Editing a minibinder against a DUF4304 protein

The target is a DUF4304 domain-containing protein from unclassified Candidatus Saccharibacteria.

Target sequence: MQSYEEVAREVDGIVDSMGEHIDGNIKKIVIALRMAGFPTSSSCEGHTNWGLPYPWVEVYALEQEGVAWKKTNNLERKKMQSFIEDFNKSHKANHHLLLQNIGIFGAFRLQNVTWDQNAEADLDKLLDYQKEMDSFAEFIFQKLEANN

Starting minibinder sequence: SLEELLEEFKSSYKPSDNEKLNKLYEEAVKKMKEIIKLVKEYEKTGDEEIREEAFKLMKEAHDLFSDSFQKEVIVAAVKFMVKADDKL

This is the structural model for those sequences.
């Protein structure tokens, strides 16, 4: 398992197709997920005036072929669902976290709202969603430390 | 249908002052049209090479879908991709 400092450095080097670095208010959960072994591909902190009004992290296994890719991503999704279920037993959970199918060989997004809900752009809700992402990241860090 | 979801994607897009976004949109539409063609051929033939080509094109289209698009555009893209994946 890579250290927090190693993973944080790698995450700081990631840029999207528009040349932008990972957003500050989603960075902690991206680090936590990568330390837990999840292959994160892209992410967003959410915005009230463009894009989606909630944070999300996309997960899919890279460099796979066809059916094997789908099976690998389905295993990753089941693993993350187990982390979410455990987190939801804590008093820190607001029970918004879900895994959204994105139609790419079983790949999914960790997010707070499904795509078929008409999420309203609301800054207070966006901040609450970002706080839940941070709480989930802290839960993951604690779980990883306990297993060491 | 995939055609209806493509038209939803196109009708929801508003041209941007950022020309890079407009180019990503235009290329995504081209990929989505080709995906429809390959999905229909797979449905007729069951040809695994066609299925794999469709998967490759879906990954390319996904890489073109910008998180800077309008919300309605992003949602339409995901609807299209989920539907195409279900058929493969």
């Amino acid at each position: 398992m890579q250290s927090y400092e190693e993973v944080a450095r790698e995450v700081d080097g990631i840029v999207d197709s528009m040349g932008e670095h990972i957003d500050g208010n989603i960075k902690k959960i991206v680090i936590a997920l990568r330390m837990a072994g999840f292959p994160t591909s892209s992410s967003c902190e959410g915005h009230t005036n463009w894009g989606l009004p909630y944070p999300w992290v996309e997960v899919y296994a890279l460099e796979q072929e066809g059916v094997a890719w789908k099976k690998t991503n389905n295993l990753e999704r089941k693993k993350m669902q187990s982390f979410i279920e455990d987190f939801n037993k804590s008093h820190k959970a607001n029970h918004h976290l879900l895994l959204q199918n994105i139609g790419i060989f079983g790949a999914f997004r960790l997010q707070n709202v499904t795509w078929d809900q008409n999420a309203e752009a609301d800054l207070d809700k966006l901040l609450d969603y970002q706080k839940e992402m941070d709480s989930f990241a802290e839960f993951i860090f604690q779980k990883l430390e306990a297993n060491n | 249908s995939l055609e209806e979801l493509l038209e939803e994607f196109k009708s929801s897009y508003k041209p941007s002052d950022n020309e890079k976004l407009n180019k990503l949109y235009e290329e995504a539409v081209k990929k989505m049209k080709e995906i429809i063609k390959l999905v229909k051929e797979y449905e007729k033939t069951g040809d695994e090479e066609i299925r794999e080509e469709a998967f490759k094109l879906m990954k390319e289209a996904h890489d073109l879908f910008s998180d800077s698009f309008q919300k309605e555009v992003i949602v339409a893209a995901v609807k299209f991709m989920v539907k195409a994946d279900d058929k493969l």

All structures and outcomes here are computed by a model, not measured, and real binding may differ.

Step 1. The starting design receives His62Arg/Val78Ala/Met81Leu. Its His62 hydrogen-bonds to target Glu58 and rests against Ile104, while Val78 contacts target Trp115 and Met81 covers target Gly103 and Ile104. The combination is predicted to weaken binding, and the starting design remains the running best. The edited binder cannot be placed reliably, so its contacts are unknown. Disturbing several separate footholds at once may be the cause.

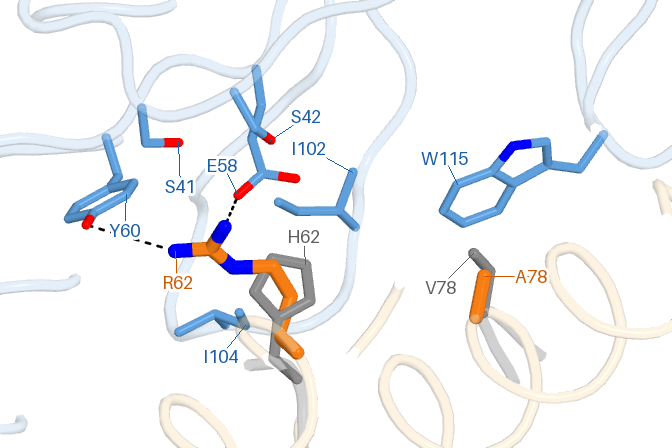
His62Arg and Val78Ala near target Glu58, Ile104 and Trp115, with old side chains gray, new ones orange and target residues blue. Here and below, any dashes link polar atoms that lie close in one sampled model; only those that persist from model to model count as bonds in the text.

Step 2. In Leu21Val/Lys71Ile, the binder's leucine only grazes target Met18, whereas its lysine lies against target Pro53 and hydrogen-bonds to Asn118 and the Ala119 backbone. Predicted binding weakens, and the pair is dropped. Ile71 contacts target Leu52 but cannot form side-chain hydrogen bonds. Binder Ile74 also leaves target Gly51 and Leu52, so a shift in the surrounding fit may contribute.

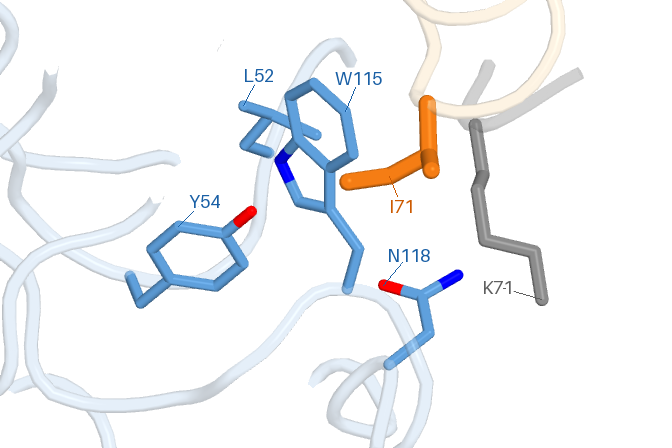
Lys71Ile near target Leu52, Trp115 and Asn118, with the old binder superimposed on the new pose.

Step 3. Glu52Pro/Lys71Ala replaces the same lysine, along with a binder glutamate that skims target Gly66. The model predicts essentially unchanged binding, and neither edit is kept. Pro52 has no lasting target contact, and Ala71 just brushes target Gly51 and Leu52. The lysine's hydrogen bonds thus appear dispensable here, which suggests that their loss alone does not explain step 2.

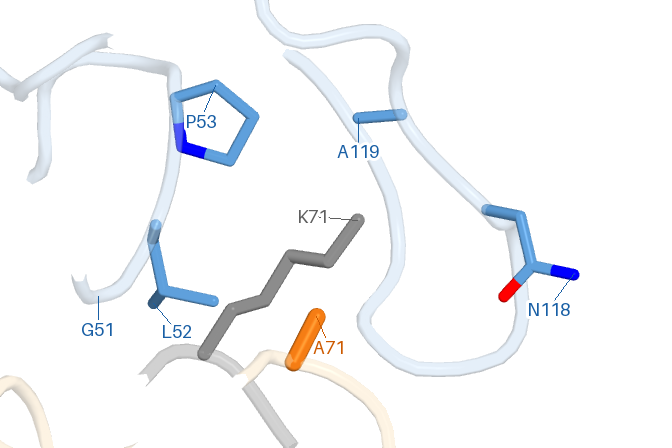
Lys71Ala beside target Gly51, Leu52, Pro53, Asn118 and Ala119.

Step 4. Val75Phe/Val78Ile enlarges two valines in the binder's fourth helix, both resting on target Trp115. Binding is predicted to stay about level, so the running best stands. Both new residues retain Trp115, and Phe75 also reaches target Leu52 and Asp116. Binder Lys71 loses its hydrogen bond to target Asn118, but whether that offsets the added packing is unclear.

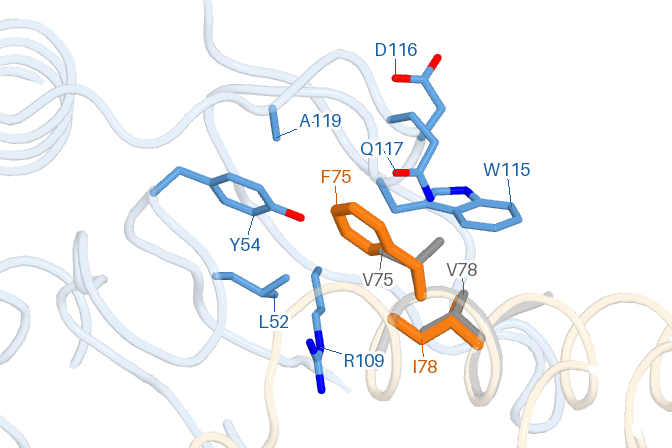
Val75Phe and Val78Ile around target Trp115, Leu52 and Asp116.

Step 5. Arg51Leu/Ser68Lys changes two binder residues at the fringe of contact, the arginine near target Val67 and the serine near target Trp50. The pair is predicted to strengthen binding and becomes the running best. Leu51 settles against Val67, and binder Met58 gains target Phe105. Lys68 lies along target Met18 and Trp50 and forms a salt bridge with Glu20. Lysine plausibly suits this site because its hydrocarbon stem can cover nonpolar groups while its charged tip meets an acid, although either edit could supply the gain.

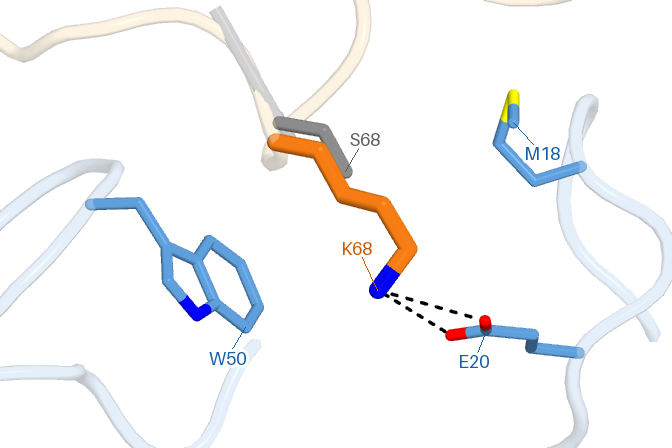
Ser68Lys with target Met18, Glu20 and Trp50.

Step 6. The next edits are Asp67Ser/Lys71Glu/Met81Phe. Binder Asp67 contacts target Trp56 close to the like-charged Asp16 and Asp23. Lys71 holds target Pro53 and the Ala119 backbone, and Met81 covers target Gly103 and Ile104. Weaker binding is predicted, and the edits are discarded. Ser67 touches target Cys44, Phe81 keeps the methionine's partners, and Glu71 contacts target Leu52 instead. Any relief of repulsion at position 67 may be outweighed by placing an acid at 71 on this already acidic target.

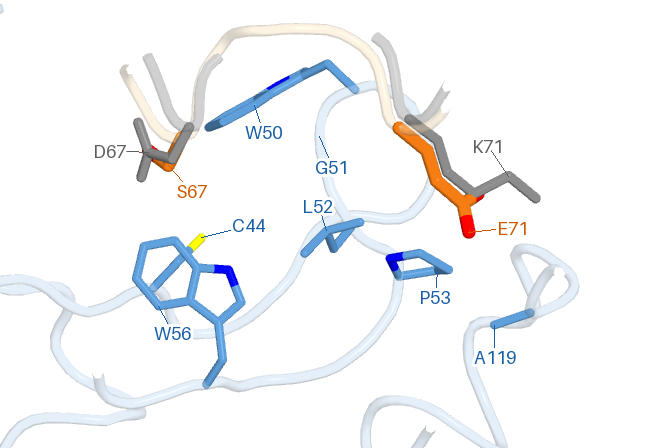
Lys71Glu and Asp67Ser near target Cys44, Leu52, Pro53, Trp56 and Ala119.

Step 7. Lys71Ile/Lys79Leu/Asp85Val exchanges three charged binder residues for nonpolar ones. Lys71 engages target Pro53 and Ala119, Lys79 leans on Trp115, and Asp85 sits against Gly103 and Phe105. This is predicted to weaken binding sharply and is not kept. Ile71 again meets target Leu52, Leu79 loses steady contact, and Val85 scarcely reaches its partners. The backbone hydrogen bond between binder Phe69 and target Gly51 also disappears. Greater hydrophobicity probably offers little when the side chains fit less closely.

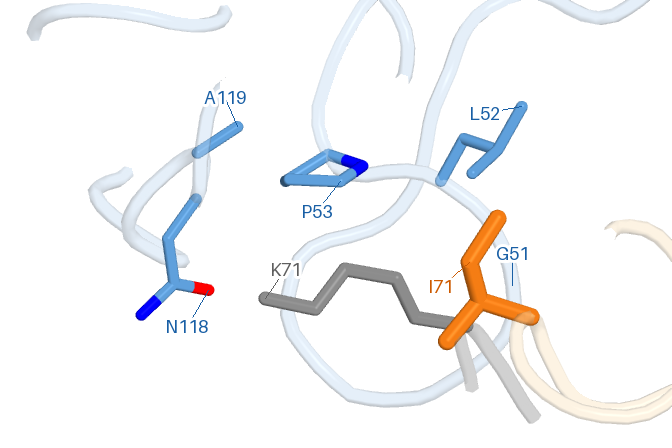
Lys71Ile near target Gly51, Leu52, Pro53 and Ala119.

Step 8. Leu51Ala/Lys71Arg shortens the binder leucine lying on target Val67 and lengthens the basic residue at target Pro53 and Ala119. The computed effect is weaker binding, so the step 5 design stays. Arg71 reproduces the lysine's contacts, but Ala51 no longer holds the target and binder Met58 loses target Phe105. Lost nonpolar packing is the likelier cause, hinting that Leu51 contributed in step 5.

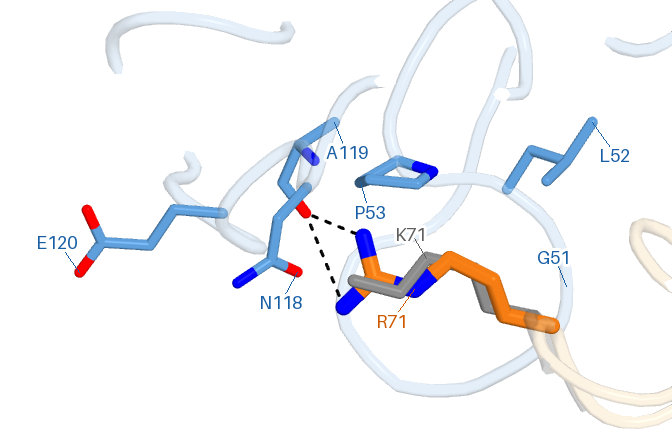
Lys71Arg with target Pro53, Asn118 and Ala119.

Step 9. Phe55Asn/Asp85Ser/Leu88Met alters three binder residues around target Phe105. Phe55 also touches target Gly66 and Trp69, and Asp85 touches Gly103. Predicted binding hardly moves, and the running best is retained. Asn55 keeps only Phe105, Ser85 keeps only Gly103, and Met88 makes no stable contact. The surrendered contacts seem to be worth little, including those of the large ring at position 55.

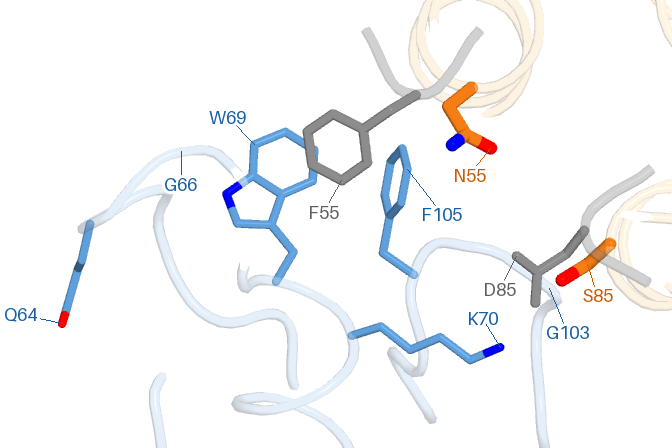
Phe55Asn and Asp85Ser near target Gly66, Trp69, Gly103 and Phe105.

Step 10. Phe55Leu/Lys68Met/Val82Ser replaces that same ring, the binder lysine bridging to target Glu20, and a valine resting on target Asn101 and Ile102. The edits are predicted to weaken binding greatly and are set aside. Leu55 retains only target Phe105, Met68 loses all steady contact, and Ser82 merely grazes target Gly103. Since Asn55 gave up the same partners without apparent cost, the lost salt bridge and valine packing are the stronger suspects.

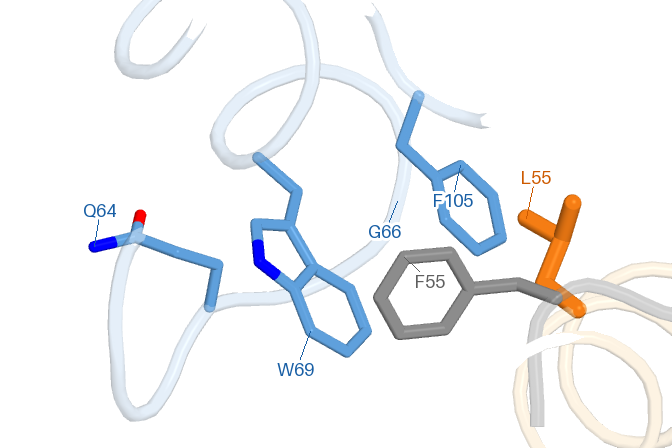
Phe55Leu among target Gly66, Trp69 and Phe105.

Step 11. Lys68Glu/Phe69Ile edits the binder loop, where Lys68 engages target Met18, Trp50 and Glu20, and Phe69 makes a backbone hydrogen bond with target Gly51. Binding is expected to weaken, and the pair is rejected. Ile69 preserves that bond, which needs no particular side chain, but Glu68 only skims Trp50. Together with step 10, this suggests that a positive charge is needed to hold position 68 against the Glu20 patch.

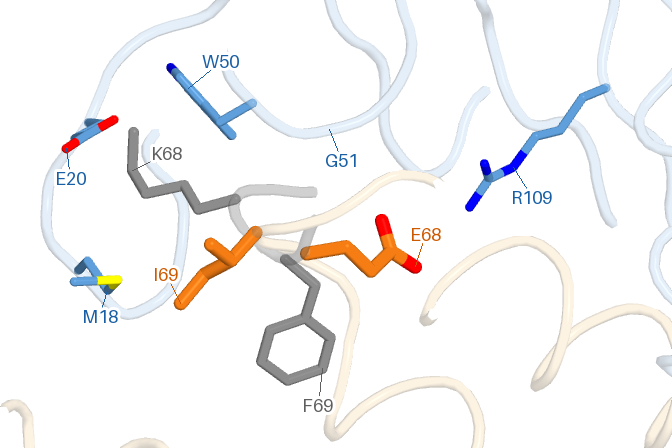
Lys68Glu and Phe69Ile near target Met18, Glu20, Trp50 and Gly51.

Step 12. Val75Leu/Asp85Glu lengthens each of two binder side chains by one carbon. In the running best, Val75 only just reaches target Trp115, and Asp85 lies on target Gly103 and Phe105. The model predicts stronger binding, making this the new running best. Leu75 now packs against Trp115, while Glu85 keeps both partners and adds a hydrogen bond to the Phe105 backbone. Extra reach may help at either site or both.

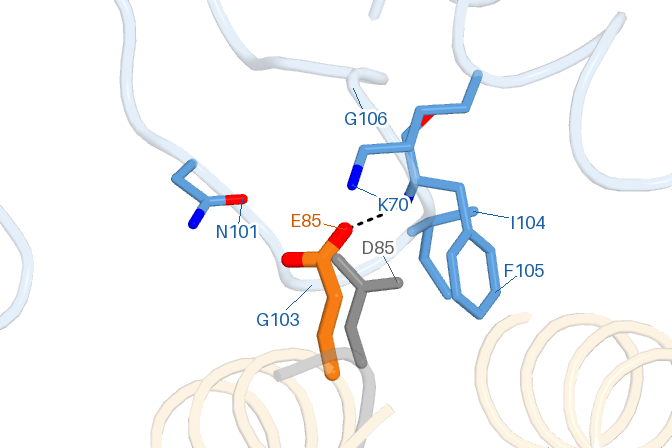
Asp85Glu beside target Gly103, Ile104 and Phe105.

Step 13. Lys71Thr/Glu85Leu removes the binder side chains that hydrogen-bond to the backbone of target Ala119 and Phe105. This is predicted to weaken binding and is not carried forward. Thr71 forms hydrogen bonds with the backbone of target Asn49, Trp50 and Gly51, but Leu85 retains only target Gly103. Binder Met58 also loses target Phe105. The new bonds seem to reflect a shifted pose that gives up more than it gains.

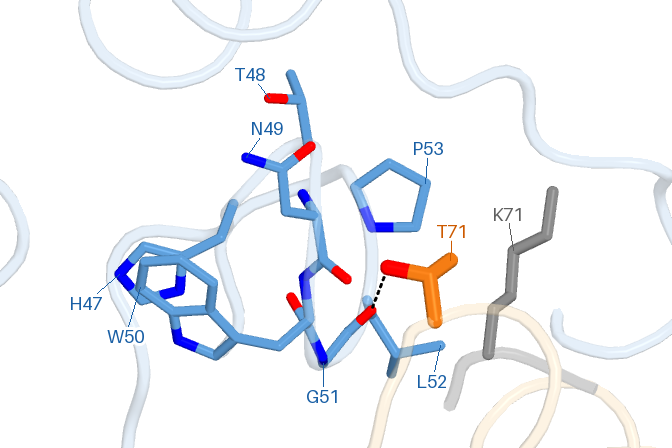
Lys71Thr along target Asn49, Trp50, Gly51 and Pro53.

Step 14. Glu52Gln/Asp63Glu makes conservative changes to binder residues in faint contact with target Gly66 and Tyr60, respectively. No appreciable change in binding is predicted, and the step 12 design stays. Gln52 brushes target Glu65 and Gly66, and Glu63 brushes Ser17. Both probably remain too peripheral to matter much.

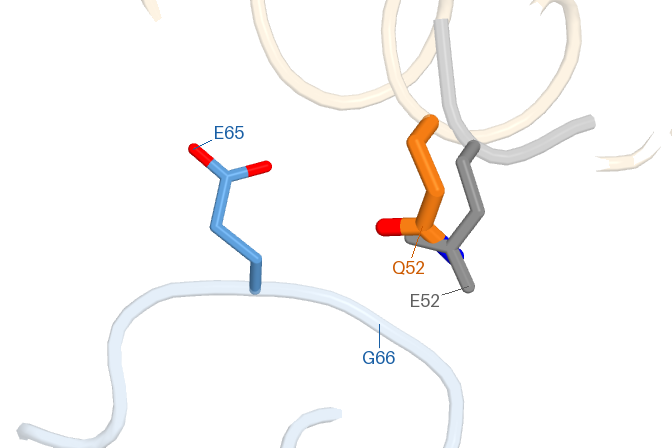
Glu52Gln next to target Glu65 and Gly66.

Step 15. Phe55Ile/Phe69Tyr changes the binder ring lying on target Gly66 and Phe105 and the residue whose backbone pairs with target Gly51. Predicted binding is much the same, so neither edit is adopted. Tyr69 keeps the backbone bond, and Ile55 adds target Val67 and Trp69, while binder Lys71 slips off target Pro53. As in step 9, the extent of contact at position 55 seems a poor guide to the outcome.

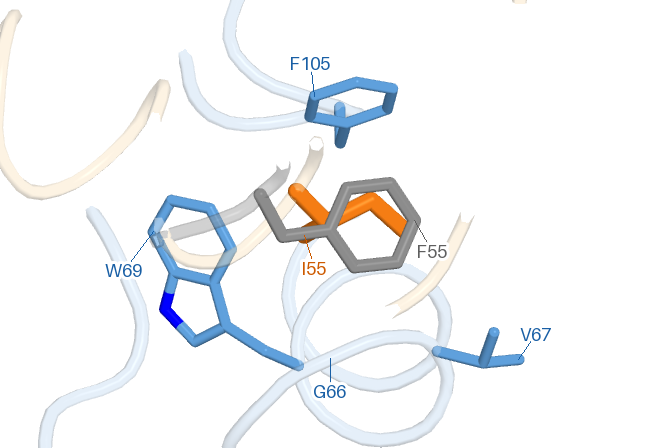
Phe55Ile with target Gly66, Val67, Trp69 and Phe105.

Step 16. Phe55Ala/Phe65Val/Ser66Arg trims the ring at target Gly66 and Phe105 and replaces two binder loop residues that lack steady target contacts. The set is predicted to strengthen binding and becomes the running best. Ala55 touches target Trp69 and Phe105, and Val65 stays uninvolved. Arg66 forms a salt bridge with target Asp16 and lies against Met18, which binder Leu21 now also contacts. This second basic residue on the acidic patch is the most plausible source of the gain, though it is not tested alone.

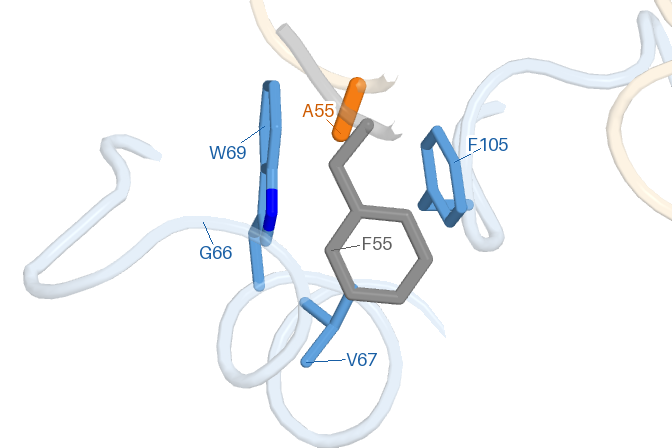
Phe55Ala near target Gly66, Trp69 and Phe105.

Step 17. In Lys23Glu/Val78Ile, the binder's lysine has no regular target partner, and its valine contacts target Ile102 and Trp115. Binding is predicted to strengthen, and this design takes over as the running best. Glu23 remains out of contact, and Ile78 packs on Trp115 alone. The contacts do not explain the improvement, and Val78Ile brought no net gain alongside Val75Phe in step 4.

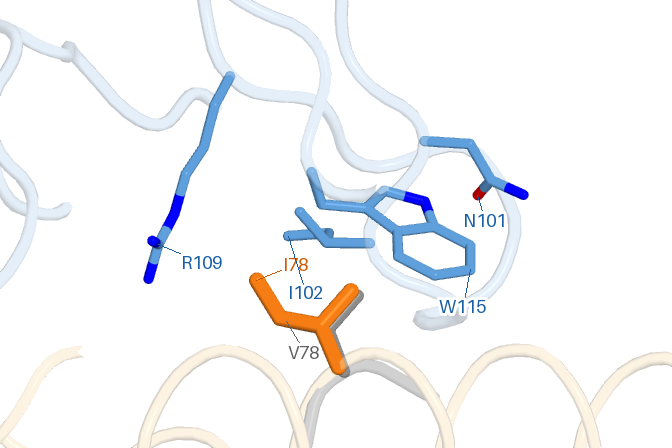
Val78Ile near target Ile102 and Trp115.

Step 18. Glu52Lys/Glu85Asp/Leu88Tyr shortens the binder glutamate that packs on target Gly103 and Phe105 and bonds to the latter's backbone. The other two residues graze target Gly66 and Phe105, respectively. The prediction is weaker binding, and the edits are dropped. Lys52 stays peripheral. Asp85 keeps the hydrogen bond but stops packing on Phe105, which Tyr88 now contacts. Binder Ile78 loses target Trp115 and Lys71 loses its bond to target Asn118, suggesting that the fourth helix sits less well.

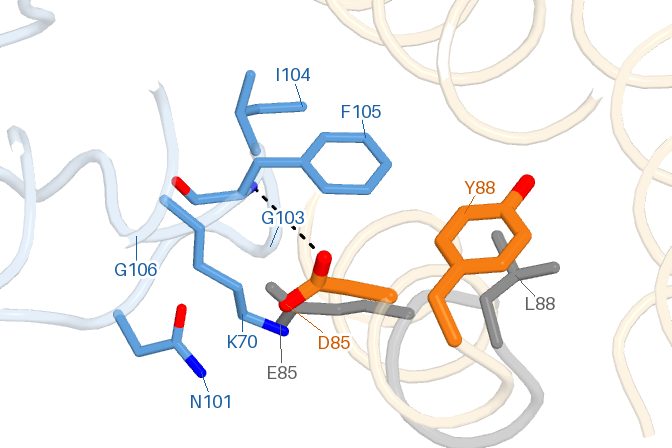
Glu85Asp and Leu88Tyr around target Gly103 and Phe105.

Step 19. Lys59Asn/Asp67Glu changes a binder lysine lying across target Tyr60 and Trp69, and an aspartate touching target Cys44 near Asp23. The pair is predicted to weaken binding and is not kept. Asn59 retains only Trp69, and binder His62 loses target Ile102. Glu67 adds target Trp56 but sits close to the like-charged Asp16. Reduced packing and an acid beside Arg66's salt-bridge partner may both contribute.

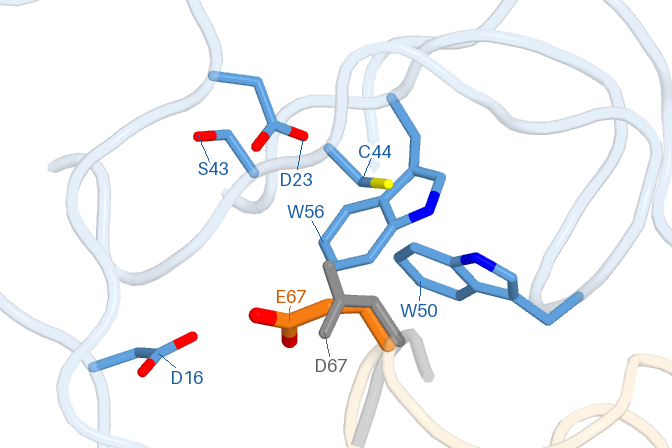
Asp67Glu among target Asp16, Asp23, Cys44 and Trp56.

The best design overall comes from step 17 and carries Lys23Glu/Arg51Leu/Phe55Ala/Phe65Val/Ser66Arg/Ser68Lys/Val75Leu/Val78Ile/Asp85Glu. It is predicted to bind far more strongly than the starting design, with a confidently modelled interface.

Final sequence: SLEELLEEFKSSYKPSDNEKLNELYEEAVKKMKEIIKLVKEYEKTGDEEILEEAAKLMKEAHDLVRDKFQKEVILAAIKFMVKAEDKL

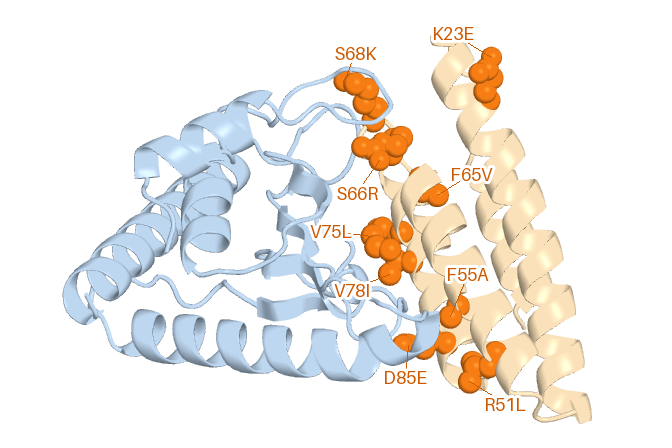
The whole final complex, with the target pale blue, the binder pale orange and side chains that differ from the start as orange spheres.

The predictions favor long, basic side chains at binder positions 66 and 68, pairing with target Asp16 and Glu20 while covering Met18. Beside them, the backbone of position 69 bonds to target Gly51 with any of the side chains tried. On the fourth helix, they favor medium-sized aliphatic residues at 75 and 78 against target Trp115, and glutamate at 85 to both cover target Phe105 and bond to its backbone.

The favored design also retains binder His62 at target Glu58, Met81 at target Gly103 and Ile104, and the lysines at 59, 71 and 79, whose stems lie against target rings. Alanine appears tolerable at 71, but no replacement there accompanies a gain. Leucine seems preferable at 51, although it makes no firm contact in the final model, and position 55 needs no large ring.

The predictions argue against removing or reversing the charge at 68, putting valine or leucine at 85, or using isoleucine or glutamate at 71. Because every step combines edits, each of these preferences remains an inference.